The binder covers a largely helical surface of the HTH-type transcriptional regulator TtgR from Actinomycetes, where nonpolar patches lie among charged and polar side chains. It is a 63-residue minibinder with three helices: the second makes most of the contacts, and the first and third extend the footprint. All structures and binding effects described here are computed predictions, and none is measured.

Target sequence: MGNREDLLAGARRAILERGVAKVTARDIAAEAGVSLAAIGYHFGSKDELVTAALLESVGDGIGDGMEAIVGETAALPMLDGFAQLWDRIPTVFAENREALLASLENTVRVLRDADGARALGDAAEQGYQGIAEQLRASHPELDDAQVQAVAKLDFALVQSLGIMWLMNPQSLPSGAELALAVTALARD

Starting binder sequence: MLTKKAQFLFDVFKDYVEEARKKGSGWSLIFFAINFIGLGADEIEDDPEIKSEFFKRVRELLR

The predicted pose of the binder on its target:
């Protein structure tokens, strides 16, 4: 392909081999099979290239896929959007199987450290705030407690459904089944 | 304080979080943060004082 894609792939390999602190522009150029000048041309600097490679390596098609579905269903009634998100999530998992595995592995690894667990909790709270902002914009009838509760439910569901999908894709409840369950629980 | 490696990783994380906040991209933020916090912990796992400072900086940013 082009030198840009080769540089990104080379940077990922060089980082794995030498670590972020030790990797050099020469290491990356060698791994990519291109000249040092290509780094300056495509990225401006070694640090910008390493930044791009890190973002690509930890970029998460699951989160981006969910953002896309939520954006596409924002105008629907709340429960219909909920059902559509969870009807469509298996496609996101299938397209991002390695990212799903990596997210689970990273969660367990960080949770072994108490400071790490608190950092993950703070990240989740920031995410809930963003999700709640989107829900409030699309559904102004919901109050703050309601949008927070839905955001937390959705995060719990994606974690659980991701594990279930990895075990057996056919085991997942449909979004329609989940919406039915919510309606059944809300009776009386 | 942070080492050069830990500071660089934190700066990458900070830039992403600030962009995600501007866009209101909560799903992207959560999944990115999970993976990046994991990566940062791996890169500095041999130094518990640096790891603790890294997590402290991450938490301050996220509040």
């Amino acid at each position: 392909m082009g030198n840009r894609e080769d540089l990104l792939a080379g940077a990922r390999r060089a980082i794995l081999e030498r670590g972020v602190a030790k990797v050099t522009a020469r290491d990356i150029a060698a791994e990519a099979g291109v000249s040092l000048a290509a780094i300056g041309y495509h990225f401006g600097s070694k640090d910008e290239l390493v930044t791009a490679a890190l973002l690509e390596s930890v970029g998460d098609g699951i989160g981006d896929g969910m953002e896309a579905i939520v954006g596409e269903t924002a105008a629907l009634p709340m429960l219909d959007g909920f059902a559509q998100l969870w009807d469509r999530i298996p496609t996101v998992f299938a397209e991002n199987r390695e990212a799903l595995l990596a997210s689970l592995e990273n969660t367990v690894r960080v949770l072994r450290d108490a400071d790490g667990a608190r950092a993950l909790g703070d990240a989740a709270e920031q995410g809930y705030q963003g999700i709640a902002e989107q829900l409030r914009a699309s559904h102004p009838e919901l109050d703050d407690a309601q949008v927070q509760a839905v955001a937390k439910l959705d995060f719990a569901l994606v974690q659980s459904l991701g594990i279930m999908w990895l075990m057996n894709p056919q085991s997942l409840p449909s979004g329609a089944e989940l919406a039915l369950a919510v309606t059944a629980l809300a009776r009386d | 304080m942070l080492t050069k490696k830990a500071q660089f990783l934190f700066d990458v994380f900070k830039d992403y979080v600030e962009e995600a906040r501007k866009k209101g991209s909560g799903w992207s933020l959560i999944f990115f943060a999970i993976n990046f916090i994991g990566l940062g912990a791996d890169e500095i796992e041999d130094d518990p004082e640096i790891k603790s400072e890294f997590f402290k900086r991450v938490r301050e940013l996220l509040r």

In each round a script makes a few swaps in the incumbent, the best binder so far.

## Round 1: F55R and L62T

Would the F55R, L62T variant be preferred over the incumbent for engaging the target? No, the incumbent is predicted to bind far better. On the binder's third helix, F55 rests against target D113, D115 and G116, while L62 covers target D122, A123 and Q126. The variant cannot be placed reliably, so its contacts are unknown. Making both nonpolar side chains polar plausibly leaves this helix unanchored.

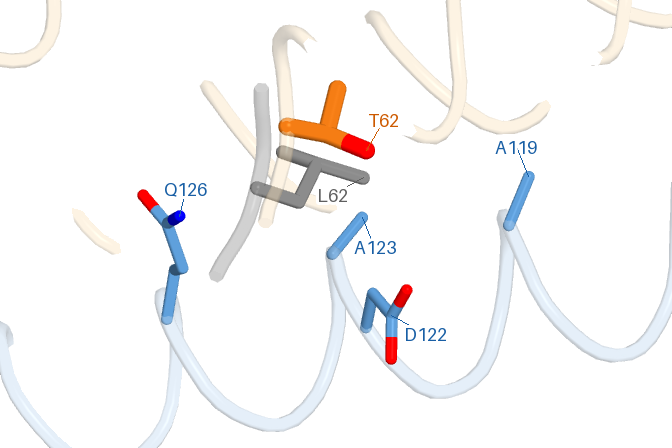
L62T beside target D122, A123 and Q126, with the old side chain gray, the new one orange and target residues blue. These views use one predicted model apiece and draw its polar contacts as dashes; the text counts only contacts that most of the models share.

## Round 2: W27F and N35L

Is binding preserved with W27F and N35L? No, predicted binding is reduced. On the second helix, F27 keeps most of tryptophan's contacts but no longer reaches target F155 and V158. Binder N35 hydrogen-bonds to target D60 and N106; leucine, lacking a polar tip, makes only a backbone bond to N106 and touches target L16. Either loss could be responsible.

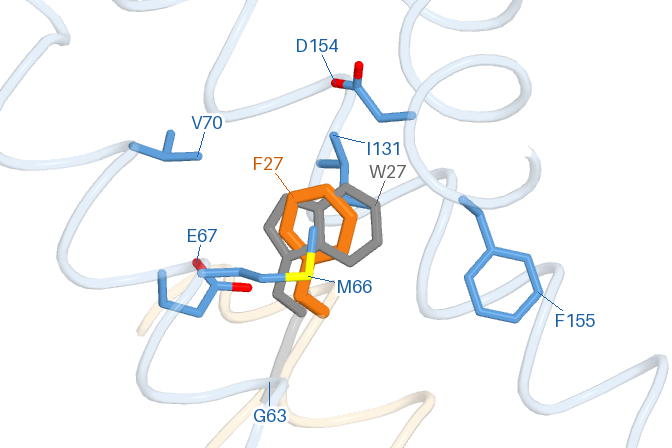
W27F among target M66, E67, I131, D154 and F155.

## Round 3: K5F, I30F and F55H

If the K5F, I30F, F55H variant were made, would it lose grip on the target? Yes, its grip is expected to loosen. On the first helix, F5 keeps target V20 but loses A21. On the second, F30 trades target G127 and Y128 for L120 and A124, suggesting that the ring does not fit where isoleucine sits. H55 gains a hydrogen bond to the target's G116 backbone but gives up D113.

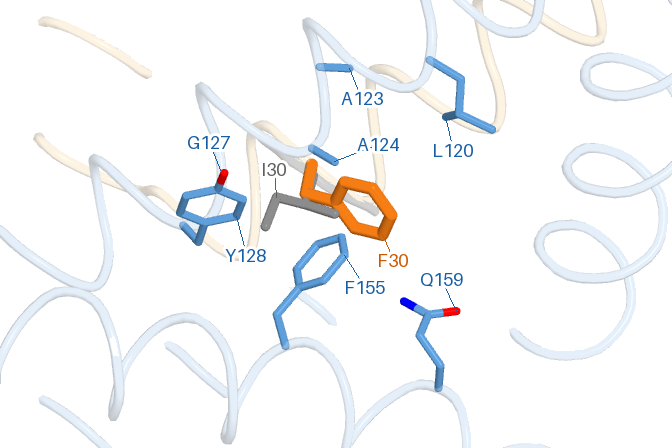
I30F near target L120, A124, G127, Y128 and F155.

## Round 4: L62F and R63G

Do L62F and R63G disrupt the binder's association with the target? No, modelled association is about the same, and the incumbent stays. F62 covers target D122, A123 and Q126 as leucine does, though a backbone hydrogen bond to Q126 goes. The binder's terminal R63 only grazes that glutamine, so glycine has little contact to lose.

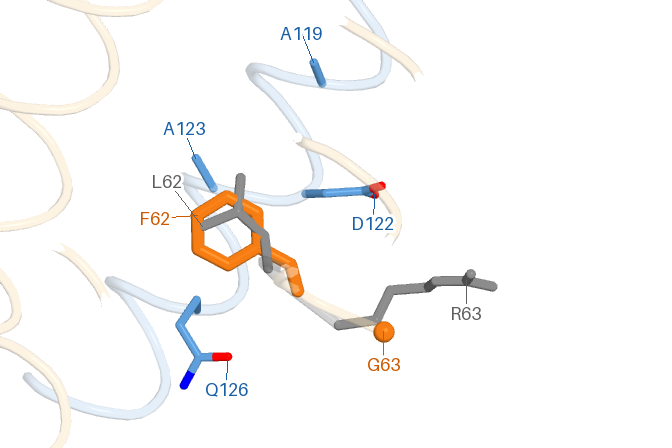
L62F and R63G beside target D122, A123 and Q126.

## Round 5: D42E and F55T

Judge the D42E, F55T variant: does binding drop? Yes, it is predicted to drop. D42, on the second helix, forms a salt bridge with target R109, whereas the longer glutamate hardly meets it despite having the same charge. T55 retains only target D115 of phenylalanine's three partners. Both swaps thin the interface, and their costs cannot be separated.

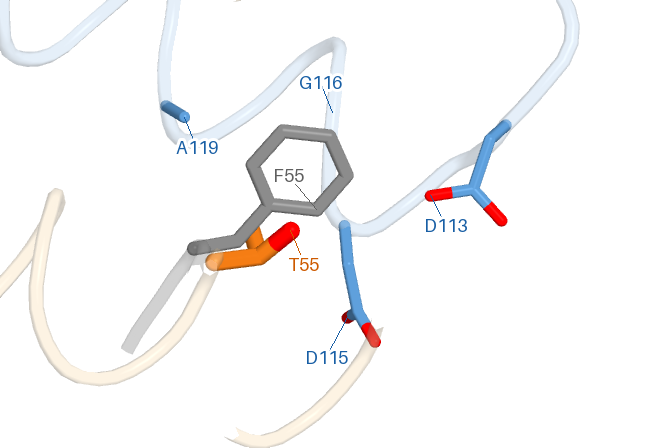
F55T facing target D113, D115 and G116.

## Round 6: I30K, G38A and E43Q

Is binding worse or better with I30K, G38A and E43Q? Worse, by prediction. All three lie on the second helix. K30 loses target Y128 and brings a charge next to target F155, probably a costly place to shed water. A38 gains contact with target N106 and T107, and Q43 meets target T51 instead of V20.

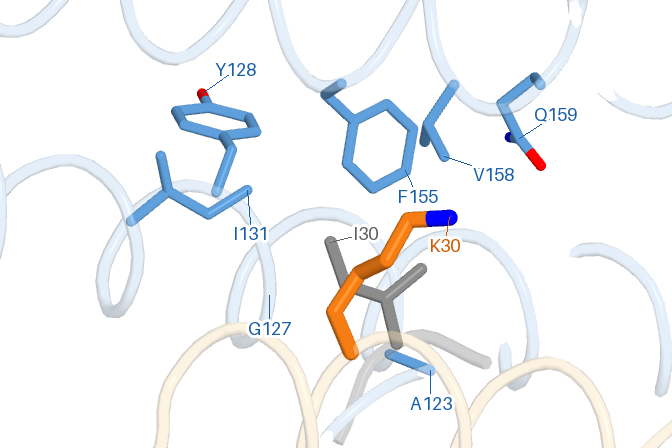
I30K among target G127, Y128, I131 and F155.

## Round 7: S25K and W27F

Would the S25K, W27F variant be preferred over the incumbent? Yes, it is predicted to bind better, and both swaps carry forward. In the loop before the second helix, K25 lies against target E67, which serine only brushes; opposite charges may help, although no salt bridge appears. F27 again loses target F155 and V158, while binder F31 picks up target F155 and S103. Phenylalanine is thus compatible with a gain, which casts suspicion on N35L in round 2.

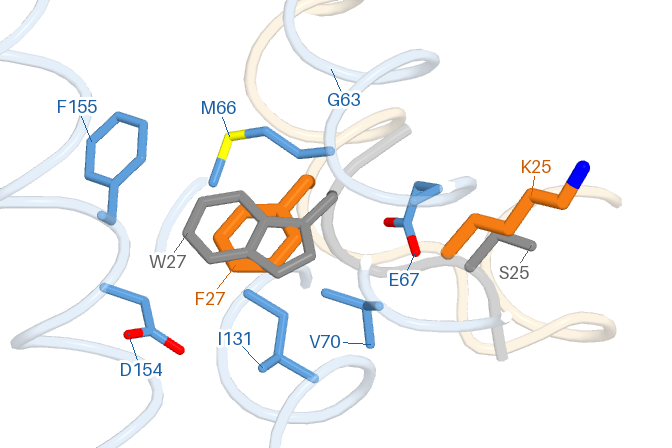
W27F and S25K with target M66, E67, I131 and D154.

## Round 8: S28N and I30L

Is binding preserved in the S28N, I30L variant? No, it is greatly reduced in the model. Early in the second helix, N28 still hydrogen-bonds to target D64 and adds contact with G63, but binder positions 26 and 28 both lose backbone bonds to target E67. L30 keeps target A124 and F155 while losing G127 and Y128. Leucine is as nonpolar as isoleucine, so any share it has in the loss probably comes from shape.

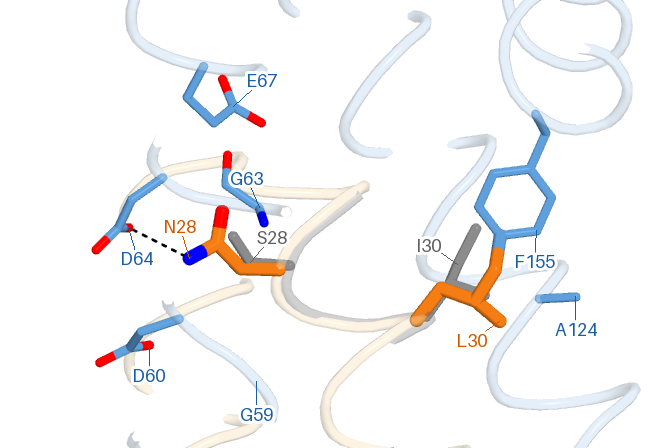
I30L and S28N with target D64, E67, A124 and F155.

## Round 9: I37F and G38A

Would a variant with I37F and G38A lose grip on the target? No, its computed grip tightens, and it becomes the incumbent. On the second helix, I37 now touches only target V110, whereas phenylalanine also spans A119 and L120, plausibly filling that nonpolar patch better. A38 exchanges glycine's backbone hydrogen bond to target R109 for contact with N106. Neither swap can claim the gain alone.

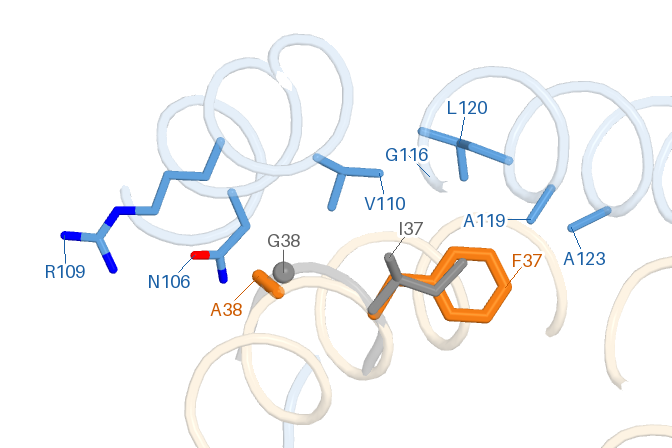
I37F and G38A against target N106, V110, A119 and L120.

## Round 10: F27W and N35D

Do F27W and N35D disrupt association? No, predicted association is essentially unaffected, and neither is kept. W27 regains target F155 and V158, while binder F31 lets go of target F155 and S103, so the two rings seem to share one space. D35 preserves the hydrogen bond to target N106 but sits near the like-charged D60. The swaps may each be neutral, or they may cancel.

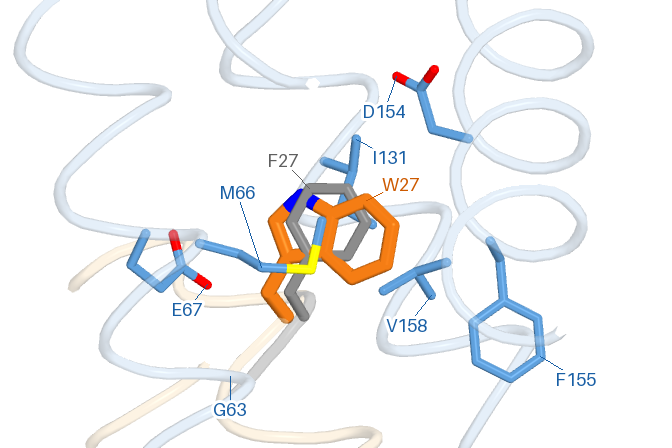
F27W among target M66, I131, D154, F155 and V158.

## Round 11: Y16L, L29V and F37Y

Judge the Y16L, L29V, F37Y variant: does binding drop? Yes, predicted binding falls steeply. In the incumbent, first-helix Y16 touches target E56, second-helix L29 meets target A123 and Q126, and F37 covers its nonpolar patch. No dependable bound arrangement emerges for the variant, so contacts cannot show whether the smaller side chains or the added hydroxyl are at fault.

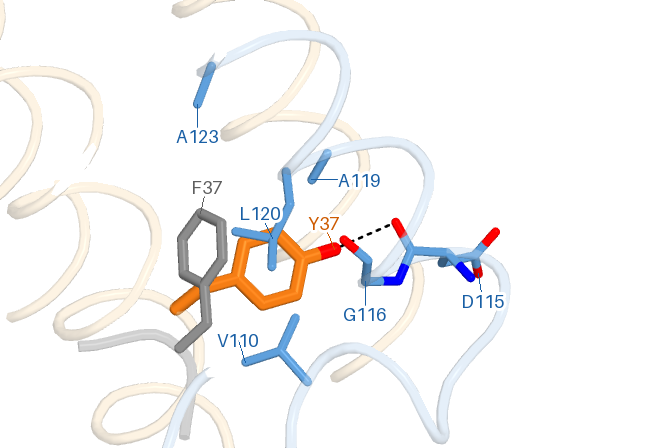
F37Y near target V110, A119, L120 and A123.

## Round 12: D15V and G26K

Is binding worse or better with D15V and G26K? The model says worse. Valine removes the salt bridge from first-helix D15 to target R4. K26, at the start of the second helix, makes a new one with target E133 and touches G127 and G130, but loses glycine's backbone bond to target E67. The new contacts apparently do not repay the old.

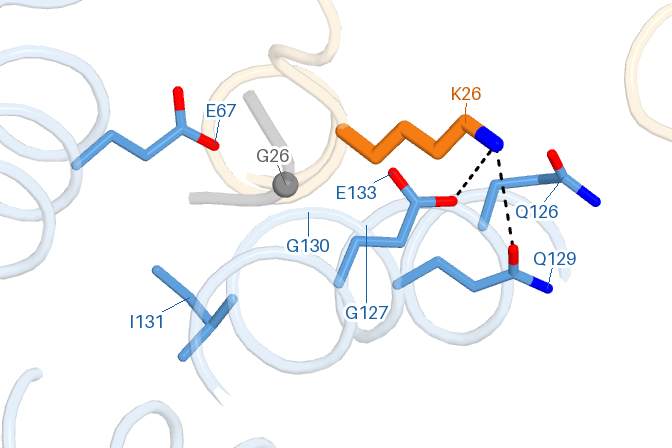
G26K with target E67, G127, G130 and E133.

## Round 13: G24A, L29A and F37Y

Would the G24A, L29A, F37Y variant be preferred for engaging the target? No, the incumbent is expected to bind far better. Loop position 24 remains on the fringe, and A29 loses leucine's hold on target A123 and Q126. Y37 keeps phenylalanine's partners, yet binder I30 loses target Y128, and binder F31 loses target S103 and F155. As in round 11, a smaller residue 29 accompanies a hydroxyl in a nonpolar patch, so both remain suspects.

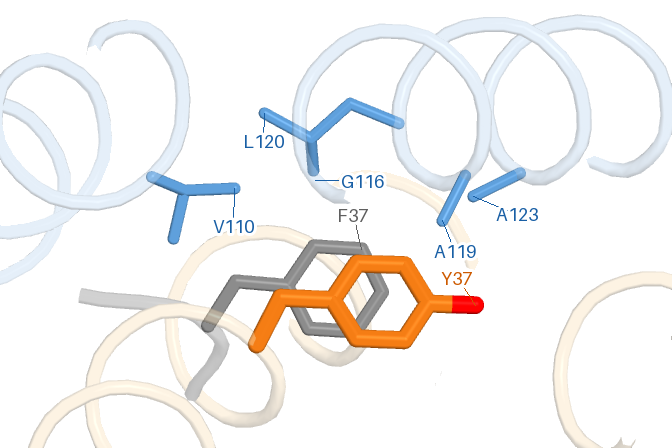
F37Y against target V110, G116, A119 and L120.

## Round 14: L9I and N35S

Is binding preserved with L9I and N35S? No, computed binding is reduced. First-helix L9 scarcely touches target L55, and isoleucine makes no lasting contact. N35 leans on target V58 and hydrogen-bonds to N106, while the shorter serine only skims both. That lost reach is the likelier cause.

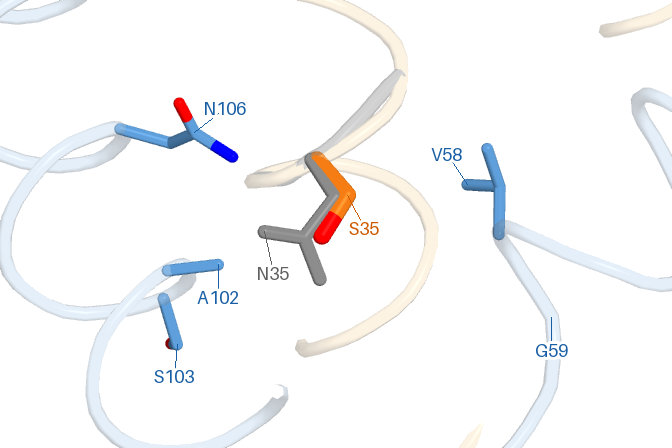
N35S near target V58, S103 and N106.

## Round 15: N35A and L62I

If the N35A, L62I variant were made, would it lose grip? Yes, its predicted grip loosens greatly. A35 still meets target V58 but loses the hydrogen bond to N106. I62 keeps its backbone bond to target Q126 without packing against it, and nearby binder R59 loses its packing against target D122. Isoleucine branches close to the backbone, like threonine in round 1, which may suit this spot poorly.

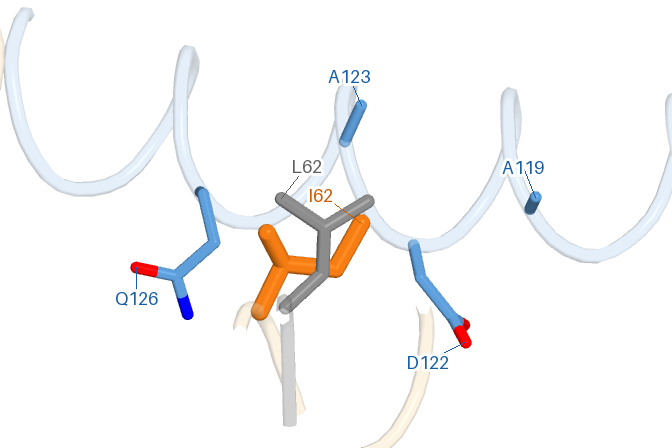
L62I beside target D122, A123 and Q126.

## Round 16: K4E, V17A and S52K

Do K4E, V17A and S52K disrupt association? No, modelled association is promoted, and all three enter the incumbent. First-helix positions 4 and 17 have no sustained target contact before or after. On the third helix, K52 gives up serine's hydrogen bond to target D115. Binder K51 gains a salt bridge to target D113 and binder L39 meets target L54, but both also do so in the weaker variant of round 14. The contacts leave this gain unexplained.

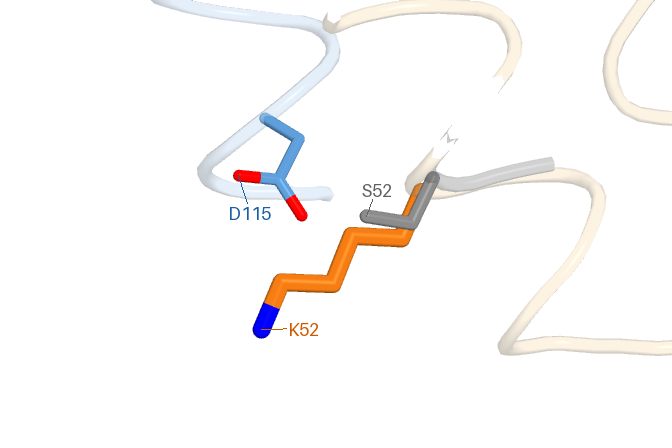
S52K next to target D115.

## Round 17: V12K and Y16K

Judge the V12K, Y16K variant: does binding drop? Yes, it drops in the prediction. On the first helix, V12 sits against target T51, while lysine shifts to L55. K16 loses tyrosine's faint contact with target L55, and binder F32 also parts from that leucine. Two added charges probably suit this largely nonpolar stretch poorly.

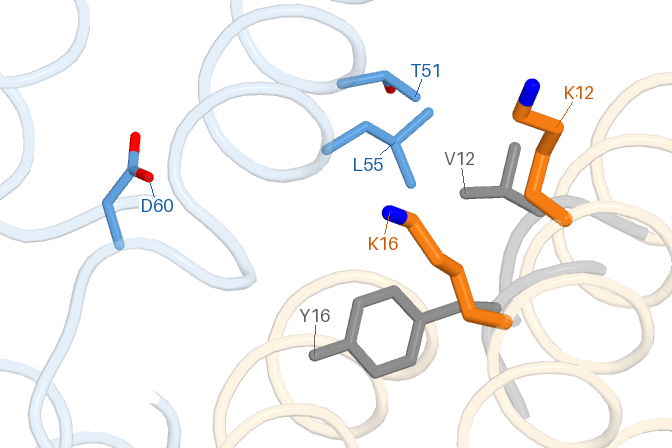
V12K and Y16K with target T51, L55 and D60.

## What the target asks of a binder

The best design comes from round 16. It carries K4E, V17A, S25K, W27F, I37F, G38A and S52K, and is predicted to bind far better than the start.

Final binder sequence: MLTEKAQFLFDVFKDYAEEARKKGKGFSLIFFAINFFALGADEIEDDPEIKKEFFKRVRELLR

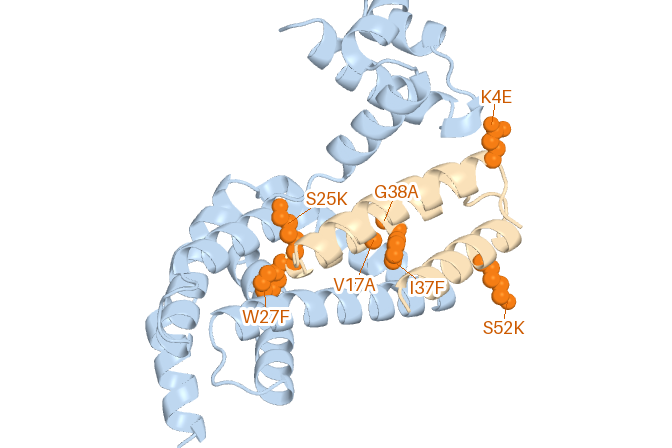
The whole final complex, with the target pale blue, the binder pale orange and side chains that differ from the start as orange spheres.

Because swaps always come in groups, preferences at single positions are inferences. The predictions favor a second helix with a closely fitting nonpolar face. That means phenylalanine or tryptophan at 27 against target M66 and I131, isoleucine at 30 against target G127, Y128 and F155, leucine at 29, and phenylalanine at 37 over target V110, A119 and L120, with alanine at 38. Binder F31, F32, I34 and F36 complete this face but are never varied.

Around it, the predictions favor polar groups with suitable reach: asparagine at 35 for target N106 (aspartate appears tolerated), aspartate at 42 for target R109, and binder K25, G26 and S28 around target D64 and E67. On the flanking helices they favor valine at 12, phenylalanine at 55, and leucine or phenylalanine at 62.

They disfavor variants that reshape or charge binder position 30, remove the side-chain hydrogen bond at 35, shrink 29 while adding a hydroxyl at 37, make 55 polar, put threonine or isoleucine at 62, or place lysines at 12 and 16.